Interviewer: The target is 2-heptyl-1-hydroxyquinolin-4(1H)-one methyltransferase, from Mycobacteriales.

Target sequence: MTENLQDMFESSYRGEAPEQLAARPPWSIGQPQPEILKLIEQGKVHGDVLDAGCGEAATALYLAERGHTAVGLDAAPTAIQLAKGYAAERGLTNVTFDVADISNFTGYDGRFGTIIDSTLFHSMPVELREGYQQSIVRAAAPGANYIVLVFDKAAFPPDIDGPHPVSEPELREIVSKYWTVDDISPARLYANGDGFQDGGAQRFAEFREESNGWVSMAGWLLQAHRD

Starting nanobody: QVQLVESVGGLVQPGDSLRLSCAASGPKFNSYDLAWFRQVPGKEREFVSHIAWIGWATYADSVEGRFTISRDSAKRTVYLQMNTLAPEDTAAYYCAARKGEFGWSLAPSSFDSWGQGTLVTVSS

Predicted complex (target, then binder):
């Protein structure tokens, strides 16, 4: 029943029980991922910004607070509702949010000078990657930058079937069909380390404990552009 | 799909400890989020604890500090160590699983595989 699936997702994102139970995911660190922040501070963000798969929109909100015009898109209606609430609480008028399927959306043709994928790429089914690329390249302005932070496949046990981390050649092959790849560099994805128990560090080859109580795992930071 | 089988529960006294286990069968054990829920007759299933596929654990406020979730990938088993048990912990305990994702819902509807449940009774 399609309505049951939508009700399940909506119930999941209401925040009435799970978030009240401190069920915060470890990668919800209260700010954009450090590798993304570094690029923002280096001036790699220009034009209007798309936060692709924004969730509760730490990246879009951060950019709006610093004067950028940003749009956050996510498939989960309750995540978008939370993001809108945070923007209202902070008095931000230069950020908007919409419920969208990132692998098949319209309404933004030629809009964005920068598109940021912070941890979305490994979260979608592999068969949706082509539609995702087609949709975001259509939304991109001439000269747009595309930034991706994604898990490295080599850091994961080979029997993982949930998330879809990538190797560097795999990432390059997919992105280069629609973008000029400027760089793919080793990077780290950060999480709060306080809740890790039983085998977090021991299960992954690239699990690292950080001095500030965070943990990190290996990933790739991709920068690309069109035109 | 993963199939889940809980260990036998028990009848214990207040202050006792008990460890539940849940054996998982099926491929890709390391890709699953695993959880414990409990249910008192006439009430809805209540979240107890979960451990995400990457090893992150979360606890309901009512059990934090007393219960510990863990797993053993070699044995394909998730555990719930329950210490300092009290009469309010009396319930049917259920093991649950879903494919690991970056979602953070702990609602029962977000889990698609369930054990048959096991009864834990703490004497009053």
């Amino acid at each position: 029943m399609t309505e049951n699936l939508q009700d399940m997702f909506e119930s999941s994102y209401r925040g009435e029980a799970p978030e009240q139970l401190a069920a915060r995911p470890p990668w919800s660190i209260g700010q954009p991922q450090p590798e993304i922040l570094k690029l923002i501070e280096q001036g790699k963000v220009h034009g209007d910004v798309l936060d692709a798969g924004c969730g509760e929109a730490a990246t879009a909100l951060y950019l709006a607070e610093r004067g950028h015009t940003a749009v956050g898109l996510d498939a989960a209606p309750t995540a978008i509702q939370l993001a809108k609430g945070y923007a209202a609480e902070r008095g931000l008028t230069n950020v908007t949010f919409d419920v969208a399927d990132i692998s098949n959306f319209t309404g933004y043709d030629g809009r964005f000078g920068t598109i940021i994928d912070s941890t979305l790429f490994h979260s979608m089914p592999v068969e949706l990657r082509e539609g995702y690329q087609q949709s975001i390249v259509r939304a991109a302005a001439p000269g747009a930058n595309y930034i991706v932070l994604v898990f490295d496949k080599a850091a994961f046990p080979p029997d993982i079937d949930g998330p879809h981390p990538v190797s560097e050649p795999e990432l390059r092959e997919i992105v280069s069909k629609y973008w000029t790849v400027d760089d793919i560099s080793p990077a780290r994805l950060y999480a709060n380390g306080d809740g890790f128990q039983d085998g977090g560090a021991q299960r992954f080859a690239e699990f690292r404990e950080e001095s500030n109580g965070w943990v990190s795992m290996a990933g790739w930071l991709l920068q690309a552009h069109r035109d | 799909q993963v199939q889940l089988v809980e260990s036998v529960g028990g009848l214990v006294q207040p202050g006792d400890s008990l460890r539940l286990s849940c054996a998982a069968s099926g491929p890709k054990f390391n890709s699953y989020d695993l959880a414990w829920f409990r249910q008192v007759p006439g009430k809805e299933r209540e979240f107890v604890s979960h451990i995400a596929w990457i090893g992150w654990a979360t606890y309901a406020d009512s059990v934090e500090g007393r219960f510990t979730i863990s797993r053993d990938s070699a044995k394909r088993t998730v555990y719930l160590q329950m210490n300092t048990l009290a009469p309010e912990d009396t319930a049917a305990y259920y093991c649950a699983a879903r494919k690991g994702e970056f979602g953070w819902s702990l609602a029962p509807s977000s889990f698609d595989s369930w054990g048959q449940g096991t009864l834990v009774t703490v004497s009053s």

All structures and binding outcomes here are computed from models; none has been measured.

Interviewer: Counting straight along each chain, round 1 pairs p.Gly55Lys in CDR2 with p.Phe102His in CDR3. What do the old residues do?

Designer: Gly55 pairs backbone to backbone with the target's Gln197. Phe102 rests against target residues Trp27, His122, Phe151 and Pro163. The double mutant comes out behind in the prediction, so the starting design remains the template. The model doesn't settle on a reliable placement for either new side chain. A likely reason is that lysine adds length and charge where glycine has no side chain, while histidine is more polar than phenylalanine. The two effects can't be separated.

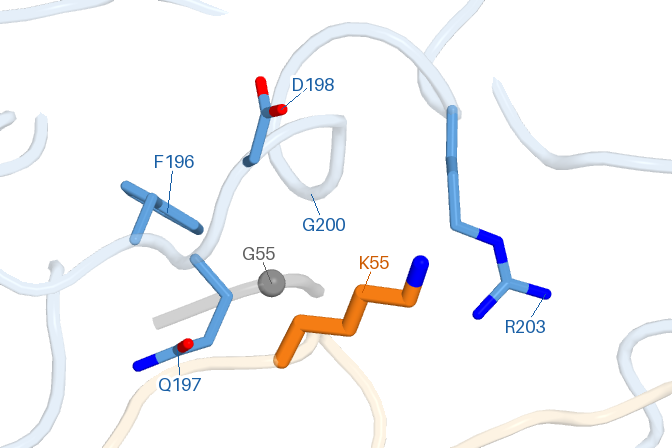
Close-up of p.Gly55Lys, with the old side chain in gray, the new one in orange and target residues, including Phe196, Gln197 and Arg203, in blue. Only one of the repeated predictions is pictured each time, with dashes for its possible hydrogen bonds; the description keeps to bonds found in a majority of the models.

Interviewer: Round 2 is a single mutation in CDR2, p.Trp56Tyr. What does the tryptophan touch?

Designer: It lies against the target's Pro26, Asn192, Gly195 and Phe196. Tyrosine comes out level with it in the prediction, and the template stays as it is. The new contacts are too uncertain to read, but tyrosine keeps an aromatic ring, which may be why little changes.

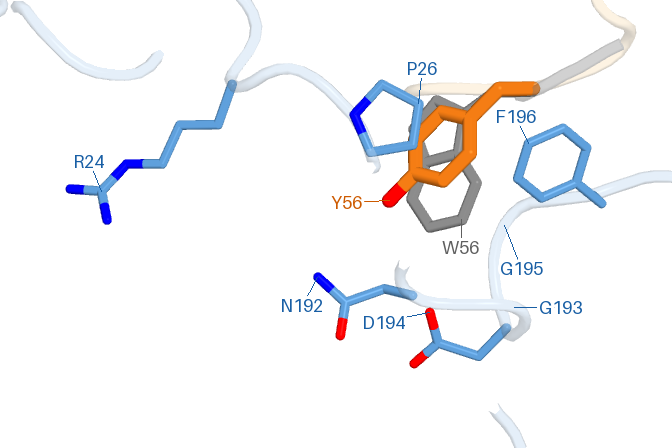
Close-up of p.Trp56Tyr beside target residues Pro26, Asn192, Gly195 and Phe196.

Interviewer: Round 3 puts p.Trp56Ser together with two CDR3 mutations, p.Leu106Tyr and p.Ser109Ile. What is at stake?

Designer: Trp56 has the contacts just described, Leu106 sits on the target's Ala23, and Ser109 has no lasting contact. The trio comes out behind in the prediction and is not carried forward. None of the three new residues gets a dependable placement. Serine is small and has no ring to cover the surface Trp56 covered, which probably hurts, though the other two changes may contribute.

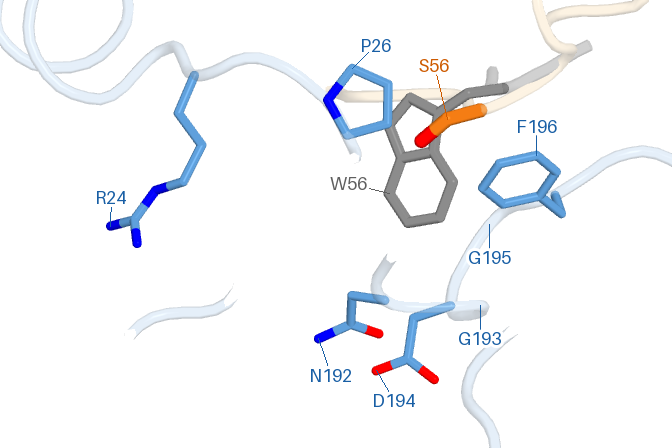
Close-up of p.Trp56Ser near target residues Pro26, Asn192, Gly195 and Phe196.

Interviewer: In round 4, p.Trp56Tyr returns, now joined by its CDR2 neighbor p.Ile54Phe. What does Ile54 do beforehand?

Designer: It nestles against the target's Trp27, Phe196 and Phe204. This pair comes out ahead in the prediction and becomes the template. Phe54 keeps all three contacts and adds Pro26. Tyr56 touches Pro26, Gly195 and Phe196, and hydrogen-bonds to the target's Asp194. Since p.Trp56Tyr alone is level, the gain seems to need Phe54, whose larger aromatic side chain suits these greasy neighbors. Whether it also needs Tyr56 is untested.

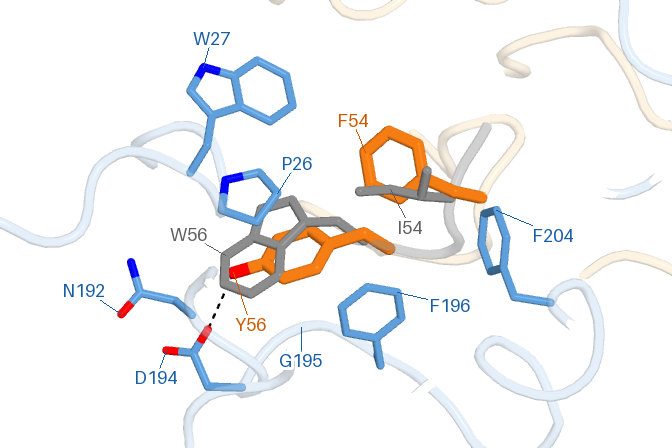
Close-up of p.Ile54Phe and p.Trp56Tyr among target residues Pro26, Trp27, Asp194, Phe196 and Phe204.

Interviewer: Round 5 stays in CDR3 with p.Glu101Trp, p.Phe102Val and p.Trp104Tyr. What are those three doing in the template?

Designer: Glu101 sits near the target's Glu3, a like charge. Phe102 touches Trp27, His122, Phe151, Phe156 and Pro163 of the target. Trp104 covers target residues Ser12, Arg24, Pro25, Pro26 and Trp27, and its backbone pairs with that of Ser11. The triple mutant comes out far behind in the prediction, leaving the template unchanged. No new contact can be trusted. Valine and tyrosine are both smaller than the residues they replace, so lost hydrophobic cover is a reasonable guess, without a verdict on any one mutation.

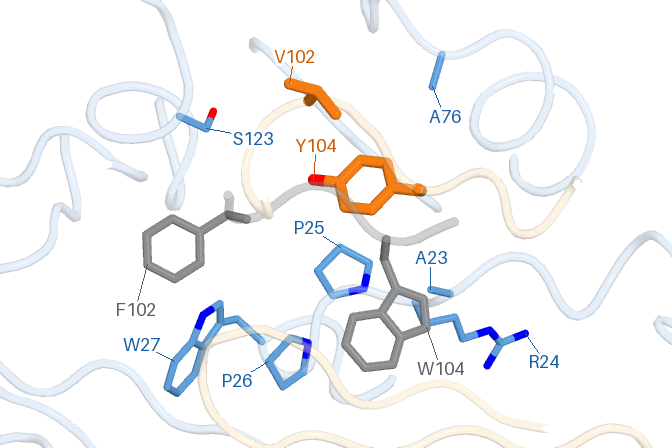
Close-up of p.Phe102Val and p.Trp104Tyr near target residues Arg24, Pro25, Pro26 and Trp27.

Interviewer: Round 6 combines p.Tyr59Pro in CDR2 with p.Ser105Asn in CDR3. Which contacts are involved?

Designer: Tyr59 hydrogen-bonds to the target's Gln197, and Ser105 pairs backbone to backbone with Ser11. Together the mutations come out behind in the prediction, and the template holds. Pro59 has no lasting contact, and Asn105 only grazes the target's Leu21. Elsewhere, the binder's Ser31 loses a hydrogen bond to the backbone of target Asp161. Proline's side chain can't replace tyrosine's hydrogen bond, which may account for part of the drop.

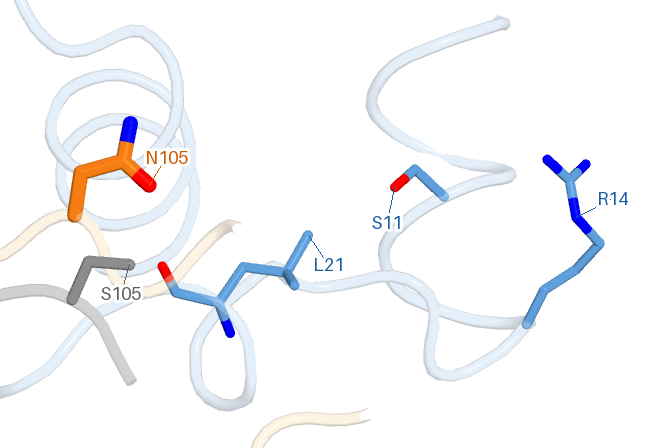
Close-up of p.Ser105Asn near target residues Ser11, Arg14 and Leu21.

Interviewer: Round 7 has p.Ser31Arg in CDR1 and p.Tyr56Thr in CDR2. What do they replace?

Designer: The Ser31 side chain hydrogen-bonds to the backbone of the target's Asp159 and Asp161. Tyr56 has its Pro26, Gly195, Phe196 and Asp194 contacts. The pair comes out far behind in the prediction and is dropped. Neither replacement is placed with confidence. Threonine lacks an aromatic ring and arginine is much bulkier than serine; either could be to blame.

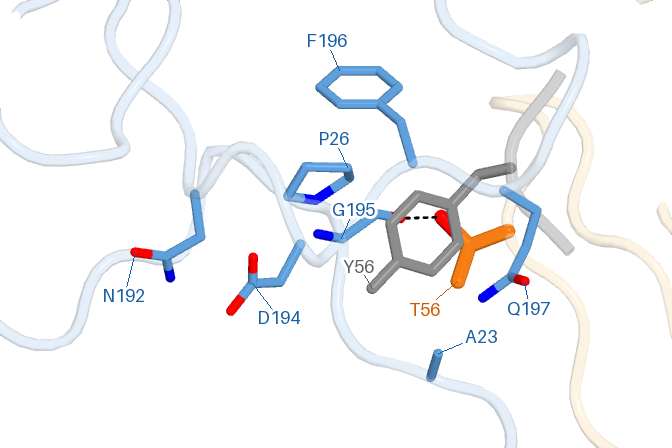
Close-up of p.Tyr56Thr beside target residues Pro26, Asp194, Gly195 and Phe196.

Interviewer: Round 8 reads p.Phe54Ile, p.Tyr56Trp and p.Trp104Phe. Aren't the first two reversals?

Designer: Yes, they restore the starting residues in CDR2. Phe54 is on the target's Pro26, Trp27, Phe196 and Phe204, while Tyr56 and Trp104 have the contacts already given. The result comes out far behind in the prediction, so the template is kept. The new placements are unreliable. Only p.Trp104Phe separates this variant from the starting design, so the size of the drop suggests that phenylalanine, smaller than tryptophan, is a poor substitute at 104.

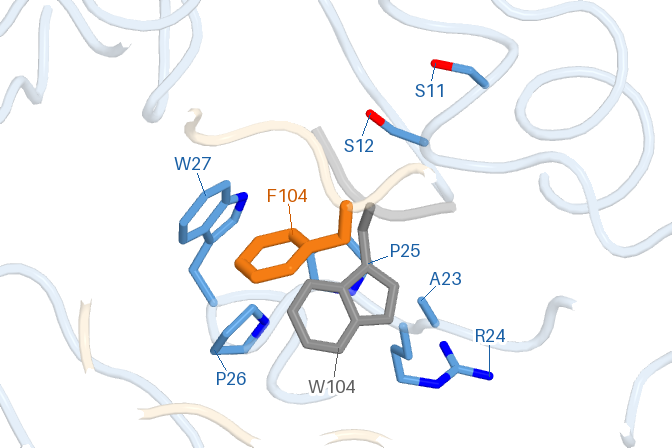
Close-up of p.Trp104Phe near target residues Ser11, Arg24, Pro25, Pro26 and Trp27.

Interviewer: Round 9 makes both CDR2 positions tryptophan: p.Phe54Trp and p.Tyr56Trp. Does anything new lie under them?

Designer: No, the old residues have the same contacts as in round 8. The double tryptophan comes out far behind in the prediction, and the template stands. Again, the model can't place the new side chains firmly. Trp56 is acceptable beside Ile54 in the starting design, so the trouble may be the bulk of Trp54, or of the two rings together.

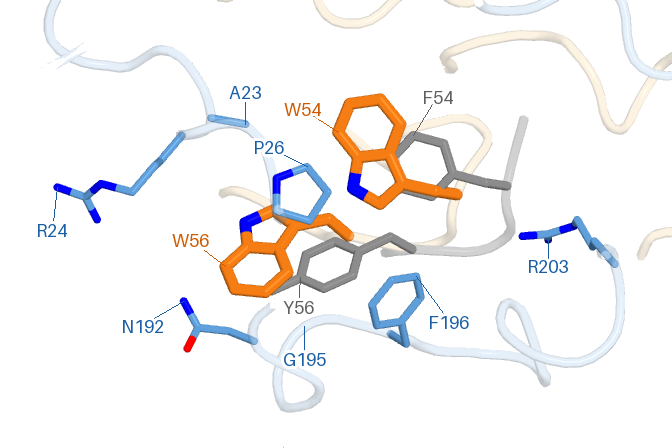
Close-up of p.Phe54Trp and p.Tyr56Trp near target residues Pro26, Gly195, Phe196 and Arg203.

Interviewer: Round 10 returns to CDR3 with p.Gly100Met and p.Trp104Asn. What does Gly100 contribute?

Designer: Little: it lightly brushes the target's Asp161, Gly162 and Pro163. Trp104 still has its broad contact with the 24–27 stretch. The pair comes out far behind in the prediction and goes no further. No dependable contacts emerge. Asparagine is small and polar, a weak match for what tryptophan covers, although methionine's share is unknown.

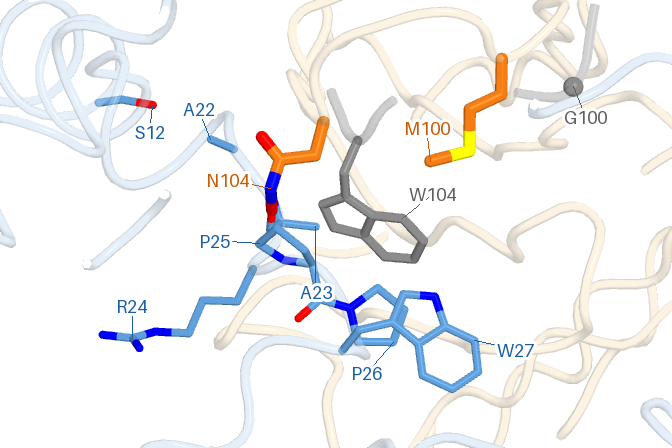
Close-up of p.Gly100Met and p.Trp104Asn near target residues Arg24, Pro25, Pro26 and Trp27.

Interviewer: Round 11 touches three loops: p.Asn30Ser in CDR1, p.Tyr56Arg in CDR2 and p.Phe102Trp in CDR3. What are the old roles?

Designer: Asn30 hydrogen-bonds to the target's Asp159, and its backbone bonds to Arg203, which it also touches. Tyr56 and Phe102 keep their earlier contacts. This trio comes out far behind in the prediction, and the template is unchanged. All three replacements lack a trustworthy placement. Arginine gives up the aromatic ring at 56, a plausible cost, but the round can't divide the blame.

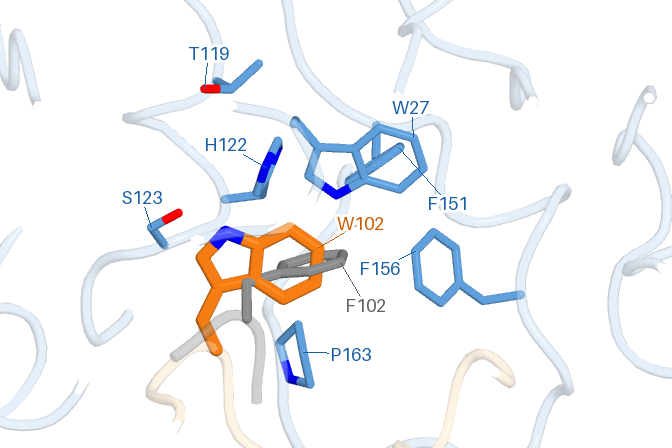
Close-up of p.Phe102Trp among target residues Trp27, His122, Phe151, Phe156 and Pro163.

Interviewer: Round 12 tests p.Ser105Asn by itself. What does Ser105 offer?

Designer: Just the backbone pairing with the target's Ser11. Asparagine comes out level in the prediction, so the template doesn't change. The Asn105 side chain now hydrogen-bonds to the backbone of Ser11 and touches that residue, which may make up for the lost pairing. It also suggests that the drop in round 6 depends on p.Tyr59Pro, alone or in combination.

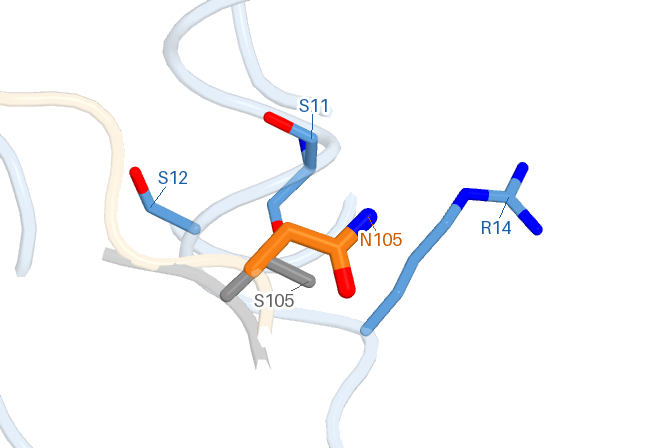
Close-up of p.Ser105Asn near target residues Ser11, Ser12 and Arg14.

Interviewer: Round 13 brings p.Lys28Gln in CDR1, p.Tyr59Thr in CDR2 and p.Ser105Phe in CDR3. What do they put at risk?

Designer: Lys28 lightly touches the target's Asp159 and Asp161, Tyr59 bonds to Gln197, and Ser105 pairs with Ser11. The set comes out behind in the prediction and is left out. Gln28 grazes only Asp159, Thr59 grazes Ala22, and Phe105 sits on Ser11, while the binder's Trp104 loses Arg24. Glutamine gives up a positive charge near two acids, a likely handicap among several possible ones.

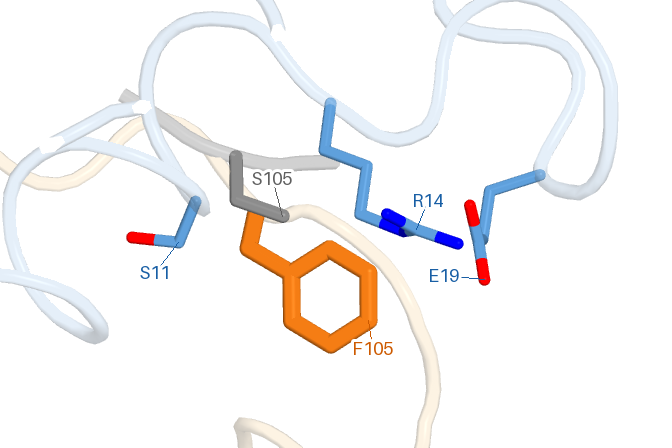
Close-up of p.Ser105Phe near target residues Ser11, Arg14 and Glu19.

Interviewer: Round 14 is p.Ser31Asn in CDR1 with p.Ser105Val in CDR3. Does either old residue matter much?

Designer: Ser31 hydrogen-bonds through its side chain to the backbone of target Asp159 and Asp161, and Ser105 has its Ser11 pairing. The double mutant comes out level in the prediction, so the template remains. Asn31 keeps the bond to Asp159's backbone and gains one to Arg203; Val105 just skims Gln20. Asparagine is still small and polar, which may be why position 31 accepts it.

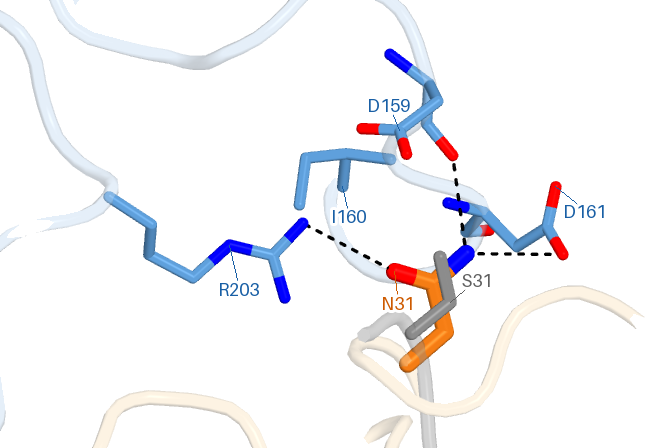
Close-up of p.Ser31Asn near target residues Asp159, Ile160, Asp161 and Arg203.

Interviewer: Round 15 is p.Glu101Tyr alone in CDR3. Isn't Glu101 the one near a like charge?

Designer: It is, facing the target's Glu3. Even so, tyrosine comes out behind in the prediction, and the template keeps its glutamate. Tyr101 gains a contact with the target's Gly162. Removing a like charge and adding a contact ought to help, so the contacts don't explain this result.

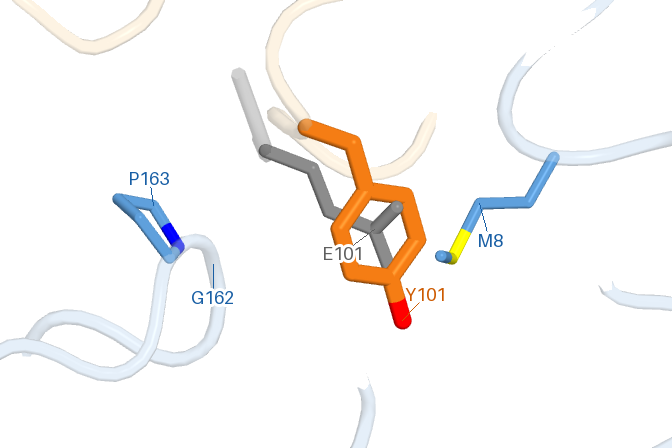
Close-up of p.Glu101Tyr near target residues Met8, Gly162 and Pro163.

Interviewer: Round 16 is p.Trp53Phe in CDR2. What does Trp53 hold?

Designer: It touches the target's Phe156, Ile160, Pro163 and Phe204, and its backbone bonds to Arg203. Phenylalanine comes out ahead in the prediction and becomes part of the template. Phe53 keeps Ile160, Pro163 and Phe204. Nearby, the binder's Asn30 gains Asp159 but loses its backbone bond to Arg203, Ile51 reaches Asp198, and Arg71 forms a salt bridge with Asp198. That new pairing of opposite charges may outweigh the contacts lost with the smaller ring.

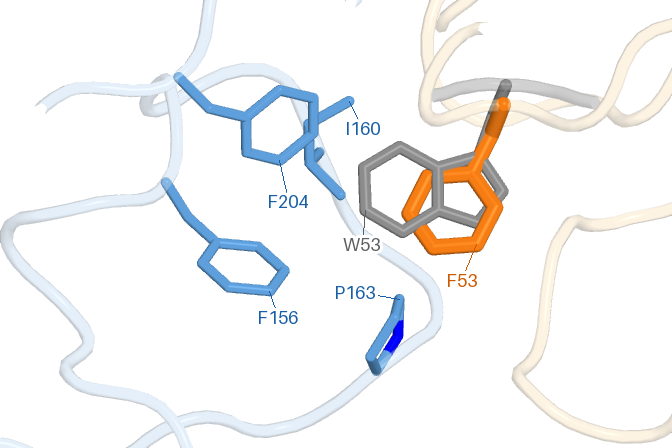
Close-up of p.Trp53Phe among target residues Phe156, Ile160, Pro163 and Phe204.

Interviewer: Round 17 joins p.Asn30Asp in CDR1 to p.Phe53Ile and p.Tyr59Pro in CDR2. Where do things stand before it?

Designer: Asn30 bonds to the target's Asp159 and touches Arg203, Phe53 has the contacts just listed, and Tyr59 only skims Gln197. The trio comes out ahead in the prediction and becomes the template. The binder shifts on the target. Asp30 forms a salt bridge with Arg203 despite sitting near Asp159, Ile53 keeps only Pro163, and Pro59 touches nothing steadily. Phe54 trades Pro26 for Phe156 and Pro157. Asp30's charge suits Arg203, but the credit belongs to the set.

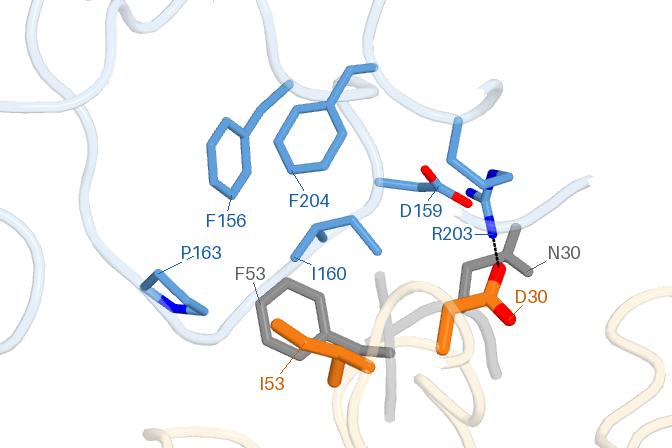
Close-up of p.Asn30Asp and p.Phe53Ile near target residues Asp159, Pro163, Arg203 and Phe204.

Interviewer: So which design is best overall, and how does it compare with the start?

Designer: The round 17 design, which comes out far ahead of the start in the prediction. It carries p.Asn30Asp, p.Trp53Ile, p.Ile54Phe, p.Trp56Tyr and p.Tyr59Pro.

Final nanobody: QVQLVESVGGLVQPGDSLRLSCAASGPKFDSYDLAWFRQVPGKEREFVSHIAIFGYATPADSVEGRFTISRDSAKRTVYLQMNTLAPEDTAAYYCAARKGEFGWSLAPSSFDSWGQGTLVTVSS

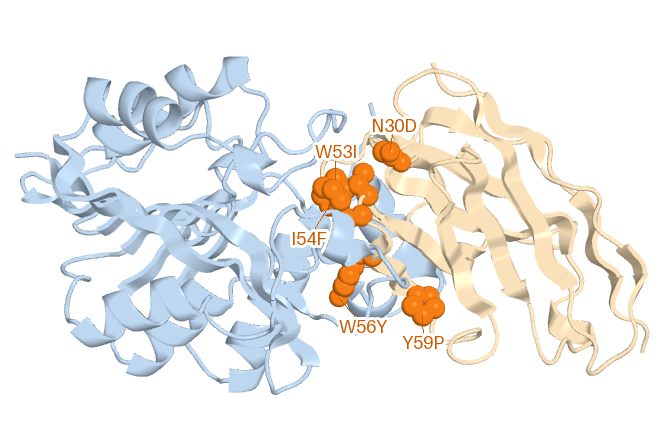
The whole final complex, with the target in pale blue, the binder in pale orange and the side chains that differ from the start as orange spheres.

Interviewer: What does this target want from a binder?

Designer: The predictions favor aromatic side chains at a few binder positions. Trp104 covers the target around Ala22 to Pro25, and variants with tyrosine, phenylalanine or asparagine there all fall far behind, though always alongside other mutations. Phe102 looks similar: histidine, valine and tryptophan each appear only in losing combinations. At 54, phenylalanine suits the target's Phe156 and Phe204, while isoleucine and tryptophan do worse in company. At 56, tyrosine or tryptophan can work; serine, threonine and arginine appear only in losing sets.

Position 53 is different. Phenylalanine beats tryptophan there by itself, and isoleucine is acceptable within the final set, so a large ring isn't needed.

Charge and polarity matter at the rim. Lys28 suits the target's Asp161, Asp30 can pair with Arg203, and a small polar residue at 31 fits near Asp159 and Asp161. Position 105 is forgiving: asparagine is level alone, and valine is level beside p.Ser31Asn. Position 59 depends on context, since proline appears in both a losing and a winning set.

What to avoid, as far as the predictions go, is shrinking Trp104, removing the ring at 56, or replacing Glu101 with tyrosine, even though the contacts don't say why. Adding a long charged side chain at Gly55 also looks risky, but that was tested only together with p.Phe102His.